The target was a HicA family toxin from a type II toxin-antitoxin system of Aquimarina sp. MAR_2010_214, possibly a single domain of the protein. The binding site centred on a helix near its N-terminus, flanked by strands, loops and the C-terminal end.

Target sequence: MKQEGIYSVAQLAAYLKSEAYHLTYRQGSNDAYYNPRNRQYIFIPIFHERLLSKEEIIELFTESKATDLPPELEYHRFTLYLHAR

The binder was a nanobody, numbered here sequentially along its chain rather than by an antibody scheme.

Starting sequence: QVQLQESGGGLVQAGGSLRLSCAVSGSIFSRLVIGWYRQAPGKQREFVASISINGRAGYRDSVKGRFTISRDNAKNTVYLQMNSLKPEDTAVYYCNADDPDAYLTGDPEEYWGQGTQVTVSS

This is the structural model for those sequences.
């Protein structure tokens, strides 16, 4: 039974790296990950142990415009990545 | 230990083609994100292309449409097909492997090859 909705920043960063996003620079308390397929950036908190809810992750995807899929589908792909581990 | 060995570089005339190979030794090839970077004399190393663990390719704008990255998980090898080469593509090309799980395990985040020279003459 999967536990819904709480993931670490480290898990999100691992997913982005697995999809070939590039960590590029820091802006305030966030790191910028570059998607070379659409040339957009997603900004994620720098503290890898910080926990994010499902809603926070979807909001990060939505605001960034950096995802390859619509935000909710990108979230599902992220959870499949974690499940396969 | 992950080790990377580039091959396929050389001298080619403008408009020509080369295929670079990056052979990866180690047990975790399918979990690595593989990319190519290049460095010309006096310049900073720059991103060229990368391929995700699921085969999604991304490119530097100046090479998009001319270069194609691909991976063969059965052979633990990544290729960079370089077509329509220009003198500006002259550089040492480096293979890079990035381990997405490094944040979770504390292992080395990335690995680099020794580089292979590509020279494009006019």
């Amino acid at each position: 039974m999967k536990q819904e909705g709480i993931y670490s920043v480290a898990q999100l960063a691992a997913y982005l790296k697995s999809e070939a996003y590039h960590l590029t620079y820091r802006q305030g308390s966030n790191d910028a990950y570059y998607n070379p397929r659409n040339r957009q950036y997603i900004f994620i908190p720098i503290f890898h142990e910080r926990l994010l809810s499902k809603e926070e992750i979807i909001e990060l995807f939505t605001e960034s415009k950096a995802t390859d899929l619509p935000p909710e589908l990108e979230y599902h792909r992220f959870t499949l990545y974690l499940h396969a581990r | 230990q992950v080790q990377l060995q580039e091959s396929g570089g050389g001298l080619v005339q403008a408009g020509g083609s080369l295929r670079l190979s990056c052979a990866v030794s180690g047990s975790i090839f399918s979990r690595l994100v593989i990319g190519w970077y290049r460095q010309a004399p006096g310049k900073q190393r720059e991103f060229v292309a990368s391929i995700s663990i699921n085969g999604r390719a991304g490119y530097r704008d100046s090479v998009k449409g001319r270069f194609t990255i691909s991976r063969d998980n059965a052979k633990n090898t990544v290729y960079l097909q370089m077509n329509s080469l220009k003198p500006e593509d002259t550089a040492v090309y480096y293979c890079n492997a990035d381990d997405p799980d490094a944040y979770l395990t504390g292992d080395p985040e990335e690995y680099w090859g020794q580089g292979t020279q590509v020279t494009v003459s006019s």

All structures and binding effects described here were computed, and none was measured in a laboratory. Each round applied substitutions to the best design so far, the incumbent, and was compared with it. Residues belong to the binder unless labelled as the target's.

At the start, CDR1 and CDR2 lay against target S18, E19 and A20, while CDR3 reached target K17, Y81 and R85. Framework residues F47 and D61 met the neighbouring strands.

## Round 1: positions 31 and 54

R31N/N54S made the modelled interaction much stronger and became the incumbent. In CDR1, R31 had placed a positive charge near target R85, whereas neutral N31 only grazed it, plausibly relieving repulsion. In CDR2, the smaller S54 kept the hydrogen bond to target E19. S52 gained its own bond to that glutamate, while R56 packed against it and bonded to target Y15. Neither substitution could be credited alone.

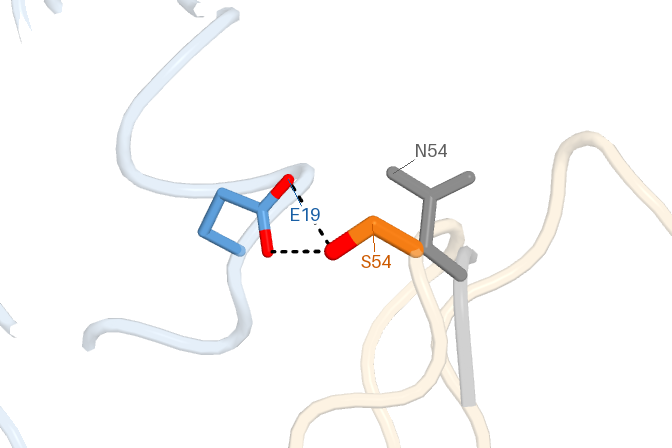
N54S beside target E19, with the old side chain gray, the new one orange and target residues blue. Only one of the repeated predictions is pictured each time, with dashes for its possible hydrogen bonds; only those that persist from model to model count as bonds in the text.

## Round 2: positions 107, 108 and 109

D107R/P108K/E109Y was predicted to improve binding and was carried forward. Of these CDR3 positions, 107 and 108 had no lasting target contact before or after. E109 had by now only brushed target K17, but Y109 packed against it, as an aromatic ring can along a lysine's hydrocarbon stem. P100 and L104 gained packing on target A14 and A10, respectively, although R56 lost its bond to target Y15. Better coverage of the helix may explain the gain.

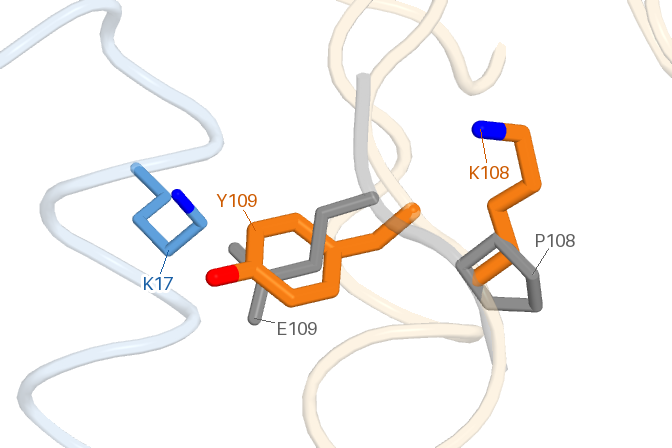
E109Y and P108K, with target K17.

## Round 3: positions 54, 101 and 103

With S54R/D101S/Y103K, the modelled interaction became far weaker. No reliable pose emerged, so only the former contacts could guide interpretation. Besides S54's bond to target E19, D101 had hydrogen-bonded to target Y81 and formed a salt bridge with target R85. Y103 had covered target A13, A14, K17 and H48. Removing an acid and adding bases probably suited this positively charged patch poorly.

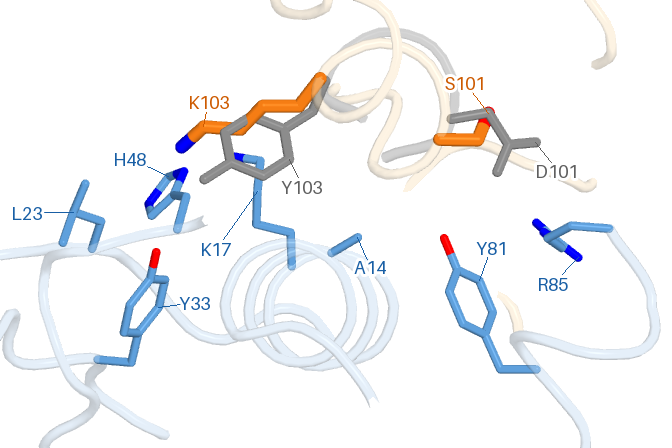
Y103K and D101S laid onto the earlier pose, near target K17, H48, Y81 and R85.

## Round 4: positions 53, 54 and 100

I53V/S54M/P100R was predicted to impair binding severely, leaving the placement uncertain. I53 in CDR2 had packed on target S18 and Y81 and made a backbone-to-backbone hydrogen bond with that serine. P100 had nestled against target A14, K17 and S18. Valine offered less reach, methionine lacked serine's hydroxyl, and arginine may have been too long and too positive for proline's place.

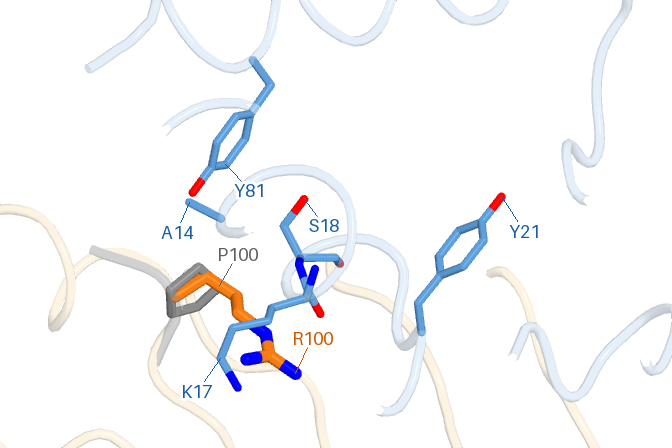
P100R laid onto the earlier pose, near target A14, K17 and S18.

## Round 5: positions 53 and 103

I53Y/Y103M greatly weakened the modelled interaction, and no dependable pose was found. Tyrosine may have crowded the spot where I53 met target S18. Methionine remained hydrophobic but lacked the flat ring that Y103 had laid against the target helix.

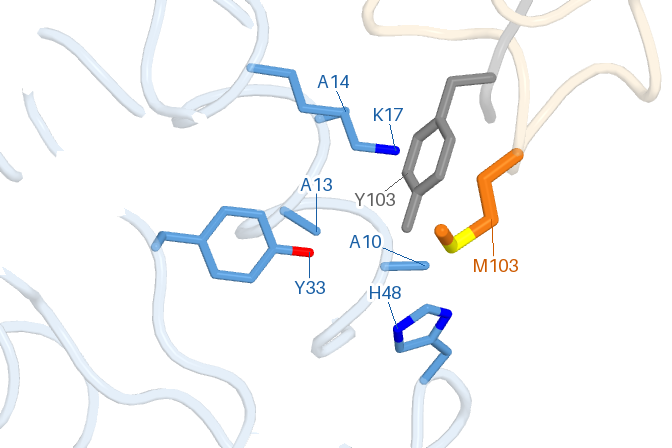
Y103M, with target A13, A14, K17 and H48.

## Round 6: positions 33 and 54

Predicted binding suffered heavily with V33L/S54R, which could not be placed confidently. V33 in CDR1 had packed on target S18 and A20, small residues that perhaps left little room for leucine. Arginine could in principle pair with target E19, but it was much bulkier than the serine that had bonded there.

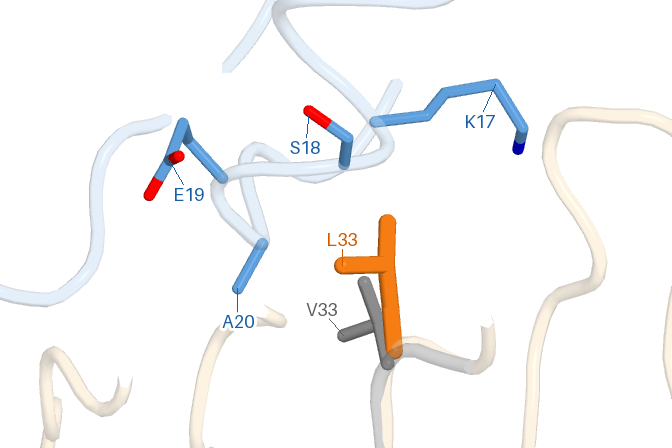
V33L laid onto the earlier pose, near target S18 and A20.

## Round 7: positions 31 and 101

N31D/D101Q made the modelled interaction weaker. D31 formed a new salt bridge with target R85. Q101 kept the hydrogen bond to target Y81 but, being neutral, merely packed on the arginine. The salt bridge had effectively moved from CDR3 to CDR1, and the result suggested that the two locations were not equivalent.

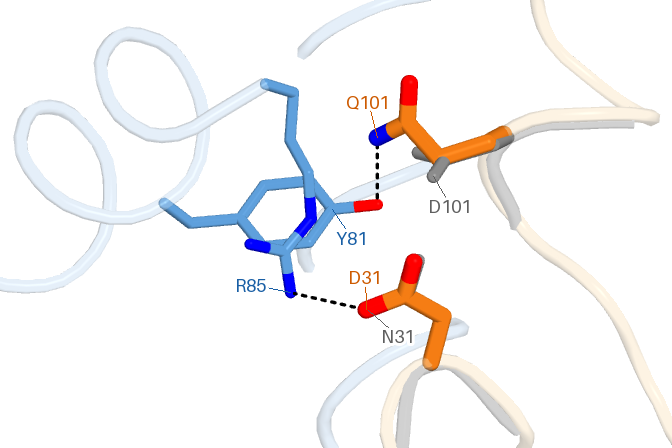
D101Q and N31D, with target Y81 and R85.

## Round 8: positions 31, 33 and 103

N31G/V33T/Y103W was predicted to impair binding substantially. G31 lost the faint touch on target R85. T33 kept its packing on target A20 and traded that on target S18 for a hydrogen bond to the backbone of target K17. The larger W103 shifted onto target A10, Q11 and A14, while L104 and Y109 lost packing on the helix. New hydrogen bonds, including one from S54 to target R77, apparently did not offset this rearrangement.

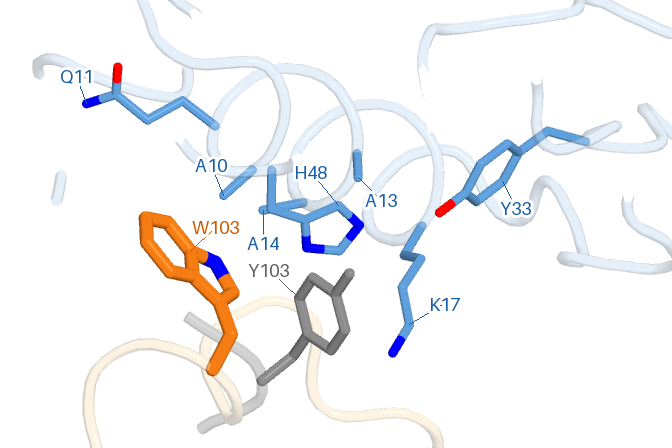
Y103W, with target A10, Q11, A14, K17 and H48.

## Round 9: positions 98 and 109

The modelled interaction weakened sharply with D98G/Y109E. D98 in CDR3 had formed a salt bridge with target K17, and Y109 had packed on the same lysine. Neither replacement held a contact, even though glutamate offered a complementary charge. Y103 also slipped off that lysine, and F47 off target H22. N31 gained a bond to target R85, but the stripping of contacts from target K17 probably mattered more.

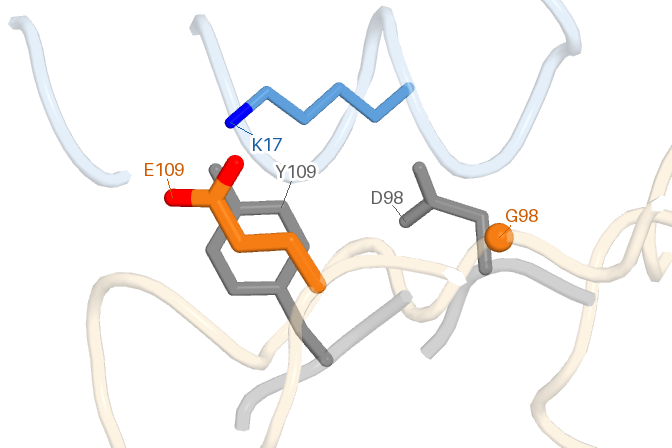
Y109E and D98G, with target K17.

## Round 10: positions 50, 98 and 101

S50F/D98S/D101V was predicted to impair binding greatly and yielded no trustworthy pose. It removed the acids that had paired with target K17 and R85. Phenylalanine may also have overfilled the space where S50, in CDR2, had lightly touched target A20, H22 and P36.

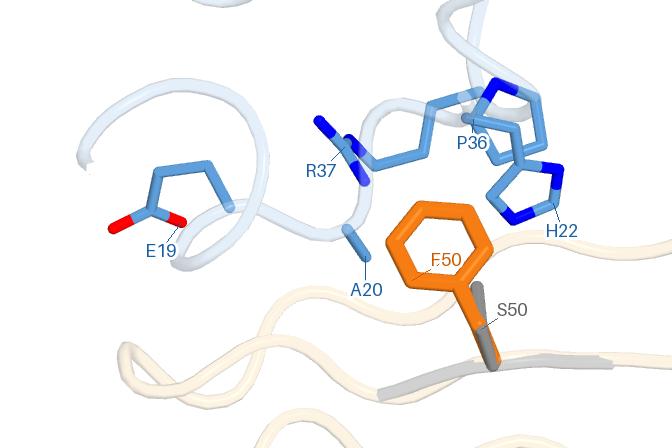
S50F laid onto the earlier pose, near target A20, H22 and P36.

## Round 11: positions 52 and 53

S52T/I53T left the modelled interaction much weaker. T52 still packed on target E19 but no longer hydrogen-bonded to it. T53 only skimmed target S18, losing the backbone bond and the packing on target Y81. S54 lost its bond to target E19 as well, despite being unchanged. These modest substitutions seemed to unseat CDR2, outweighing new bonds from Y37 to target H22 and from Y103 to target Y33.

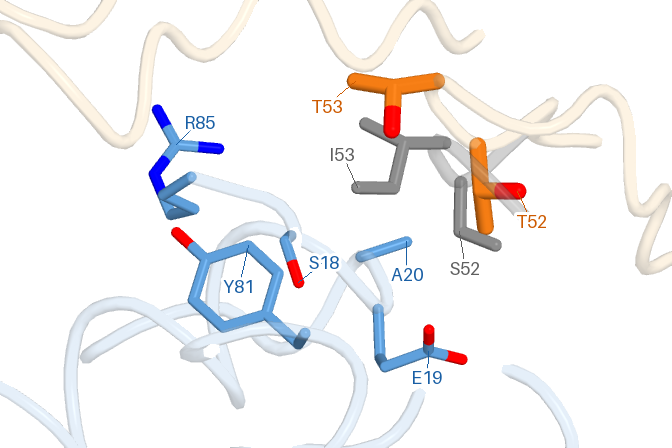
S52T and I53T, with target S18, E19 and Y81.

## Round 12: positions 31, 53 and 101

N31W/I53E/D101Q brought a large drop in predicted binding, with no clear pose. Glutamate put a charge where I53 had supplied nonpolar packing, close to the acidic target E19. Near target R85, glutamine removed D101's charge and tryptophan added bulk in place of the lightly touching N31. Any of these could have contributed.

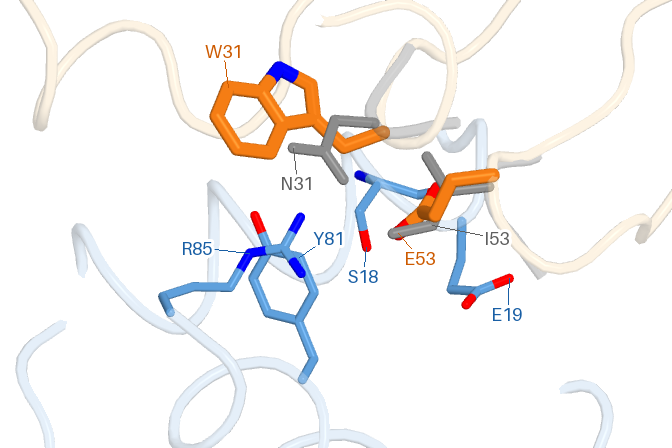
I53E and N31W laid onto the earlier pose, near target S18, E19, Y81 and R85.

## Round 13: positions 53 and 98

Under I53N/D98W, the modelled interaction grew far weaker and the pose became unreliable. Polar asparagine was probably a poor substitute for isoleucine against target S18 and Y81. Tryptophan, whatever packing it might offer, could not reproduce D98's salt bridge with target K17.

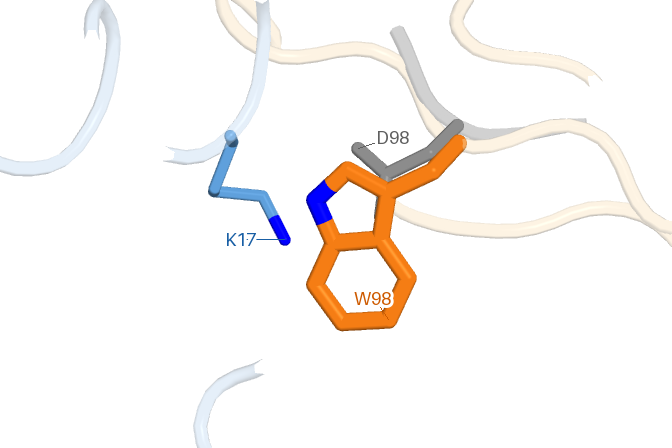
D98W laid onto the earlier pose, near target K17.

## Round 14: positions 53 and 98

I53L/D98T was predicted to impair binding markedly, again without a credible pose. Leucine preserved isoleucine's size and hydrophobicity but changed its branching beside target S18. Because threonine also removed the charge facing target K17, this round could not show whether leucine alone was tolerated.

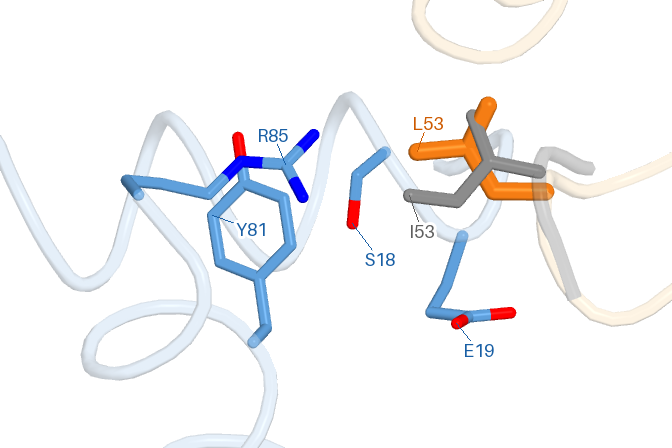
I53L laid onto the earlier pose, near target S18 and Y81.

## Round 15: positions 33, 54 and 104

V33F/S54T/L104P made the modelled interaction much weaker, and its geometry was unresolved. Phenylalanine may have been too large for V33's place on target S18 and A20, and threonine added a methyl group beside target E19. Proline could have distorted CDR3 where L104 had packed on target A10, Q11 and A14.

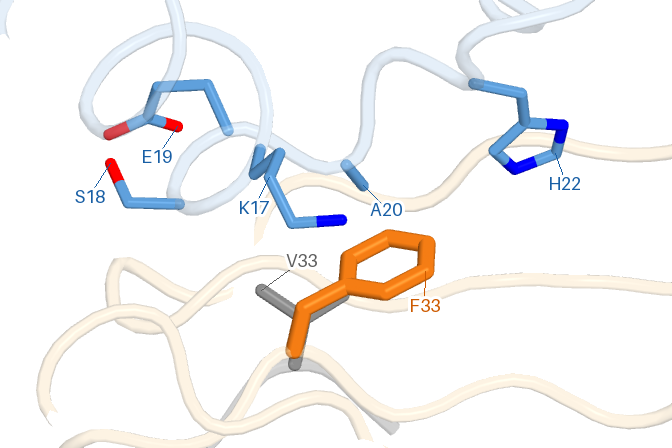
V33F laid onto the earlier pose, near target S18, E19 and A20.

## Round 16: positions 50, 101 and 109

For S50N/D101L/Y109L, the prediction was severely impaired binding. N50 turned a light contact into a hydrogen bond with target H22. However, L101 gave up the polar links to target Y81 and R85, L109 scarcely reached target K17, and L104 came off target A14. The CDR3 losses appeared to dominate.

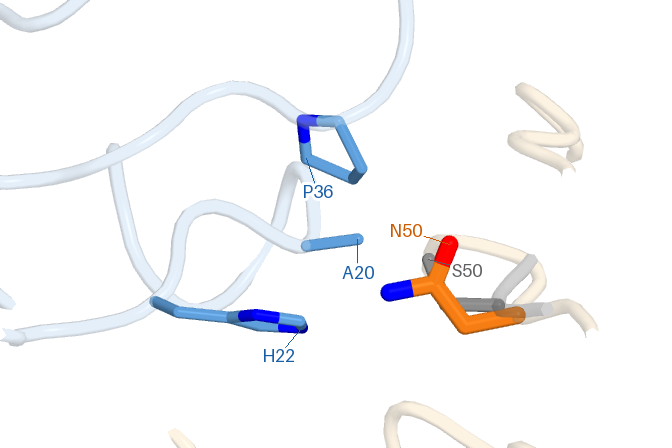
S50N, with target A20, H22 and P36.

## Round 17: positions 34, 57 and 104

I34M/A57D/L104V strengthened the modelled interaction and became the incumbent. Position 34 in CDR1 stayed out of steady contact, and position 57 in CDR2 still only grazed target R37, though aspartate's charge may have suited that neighbour. The shorter V104 packed on target A10, A13 and A14, exchanging a glutamine contact for an alanine.

Y103 moved off target A13, packing on target L23 and hydrogen-bonding to target Y33, and R56 regained its bond to target Y15. Packing of I53 on target Y81 and of D61 on target R39 was lost. A better CDR3 fit was plausible, but no substitution was isolated.

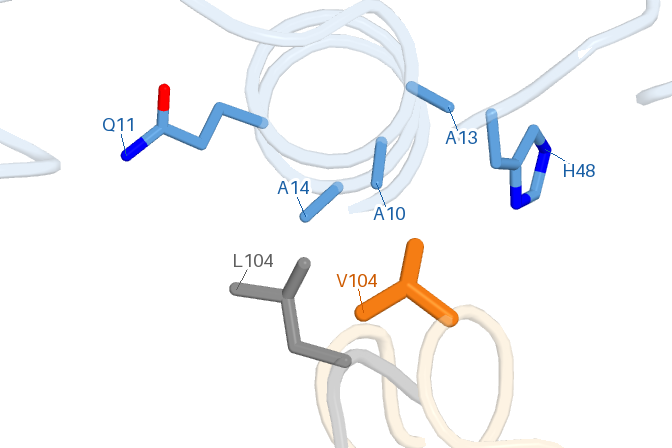
L104V, with target A10, Q11, A13 and A14.

## Round 18: positions 33, 53 and 104

V33N/I53T/V104L was predicted to impair binding heavily and gave no convincing pose. Leucine at 104 had been compatible with earlier incumbents. Suspicion therefore fell mainly on the polar replacements for V33 and I53, both of which had packed on target S18.

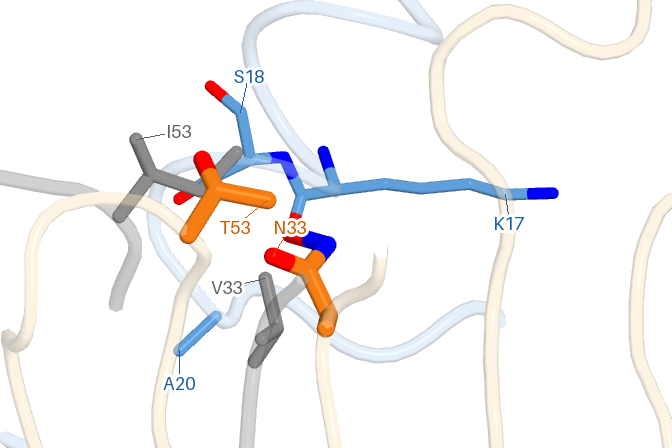
V33N and I53T, with target K17, S18 and A20.

## Round 19: positions 98 and 103

The modelled interaction became far weaker with D98V/Y103G, and no pose was assigned confidently. Valine removed the charge paired with target K17. Glycine removed the side chain that had packed on target K17, L23 and H48 and bonded to target Y33, and it may also have loosened the loop.

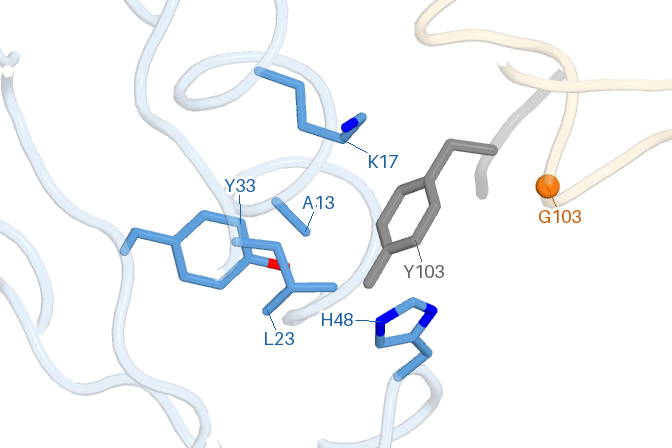
Y103G laid onto the earlier pose, near target K17, L23, Y33 and H48.

## The final design and the target's preferences

The best design came from round 17 and carried R31N/I34M/N54S/A57D/L104V/D107R/P108K/E109Y. Its modelled interaction was much stronger than the starting design's, with a confidently predicted interface.

Final sequence: QVQLQESGGGLVQAGGSLRLSCAVSGSIFSNLVMGWYRQAPGKQREFVASISISGRDGYRDSVKGRFTISRDNAKNTVYLQMNSLKPEDTAVYYCNADDPDAYVTGRKYEYWGQGTQVTVSS

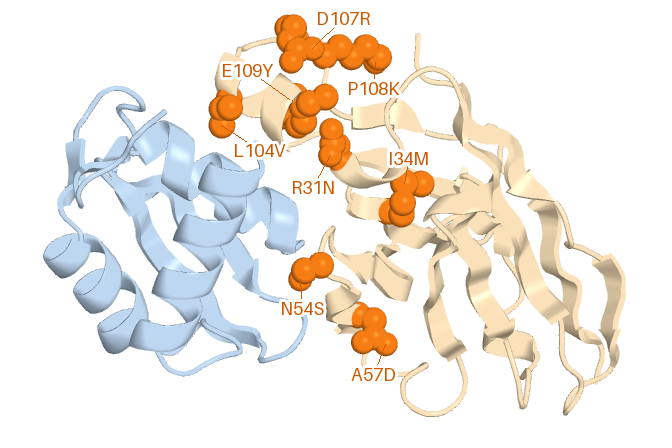
The final complex, with the target pale blue, the binder pale orange and side chains that differ from the start as orange spheres.

Substitutions always came in groups, so preferences at single positions remained inferences. The predictions favored surrounding target K17 with an acid at 98, proline at 100 and tyrosines at 103 and 109. They also favored an acid at 101 for target R85, and compact hydrophobic side chains at 33, 53 and 104 against target S18 and the nearby alanines.

Around target E19, the favored arrangement was small hydrogen-bonding serines at 52 and 54, with R56 forming salt bridges to target E19, D68 and E74. In the framework, F47 packed on target H22 and P36, and D61 paired with target R39.

The predictions argued against positive charge near target R85, bulkier or polar replacements at 33 and 53, and loss of the acids at 98 and 101 or the tyrosine at 103. Above all, they favored preserving the contacts along the target helix over trading them for new hydrogen bonds elsewhere.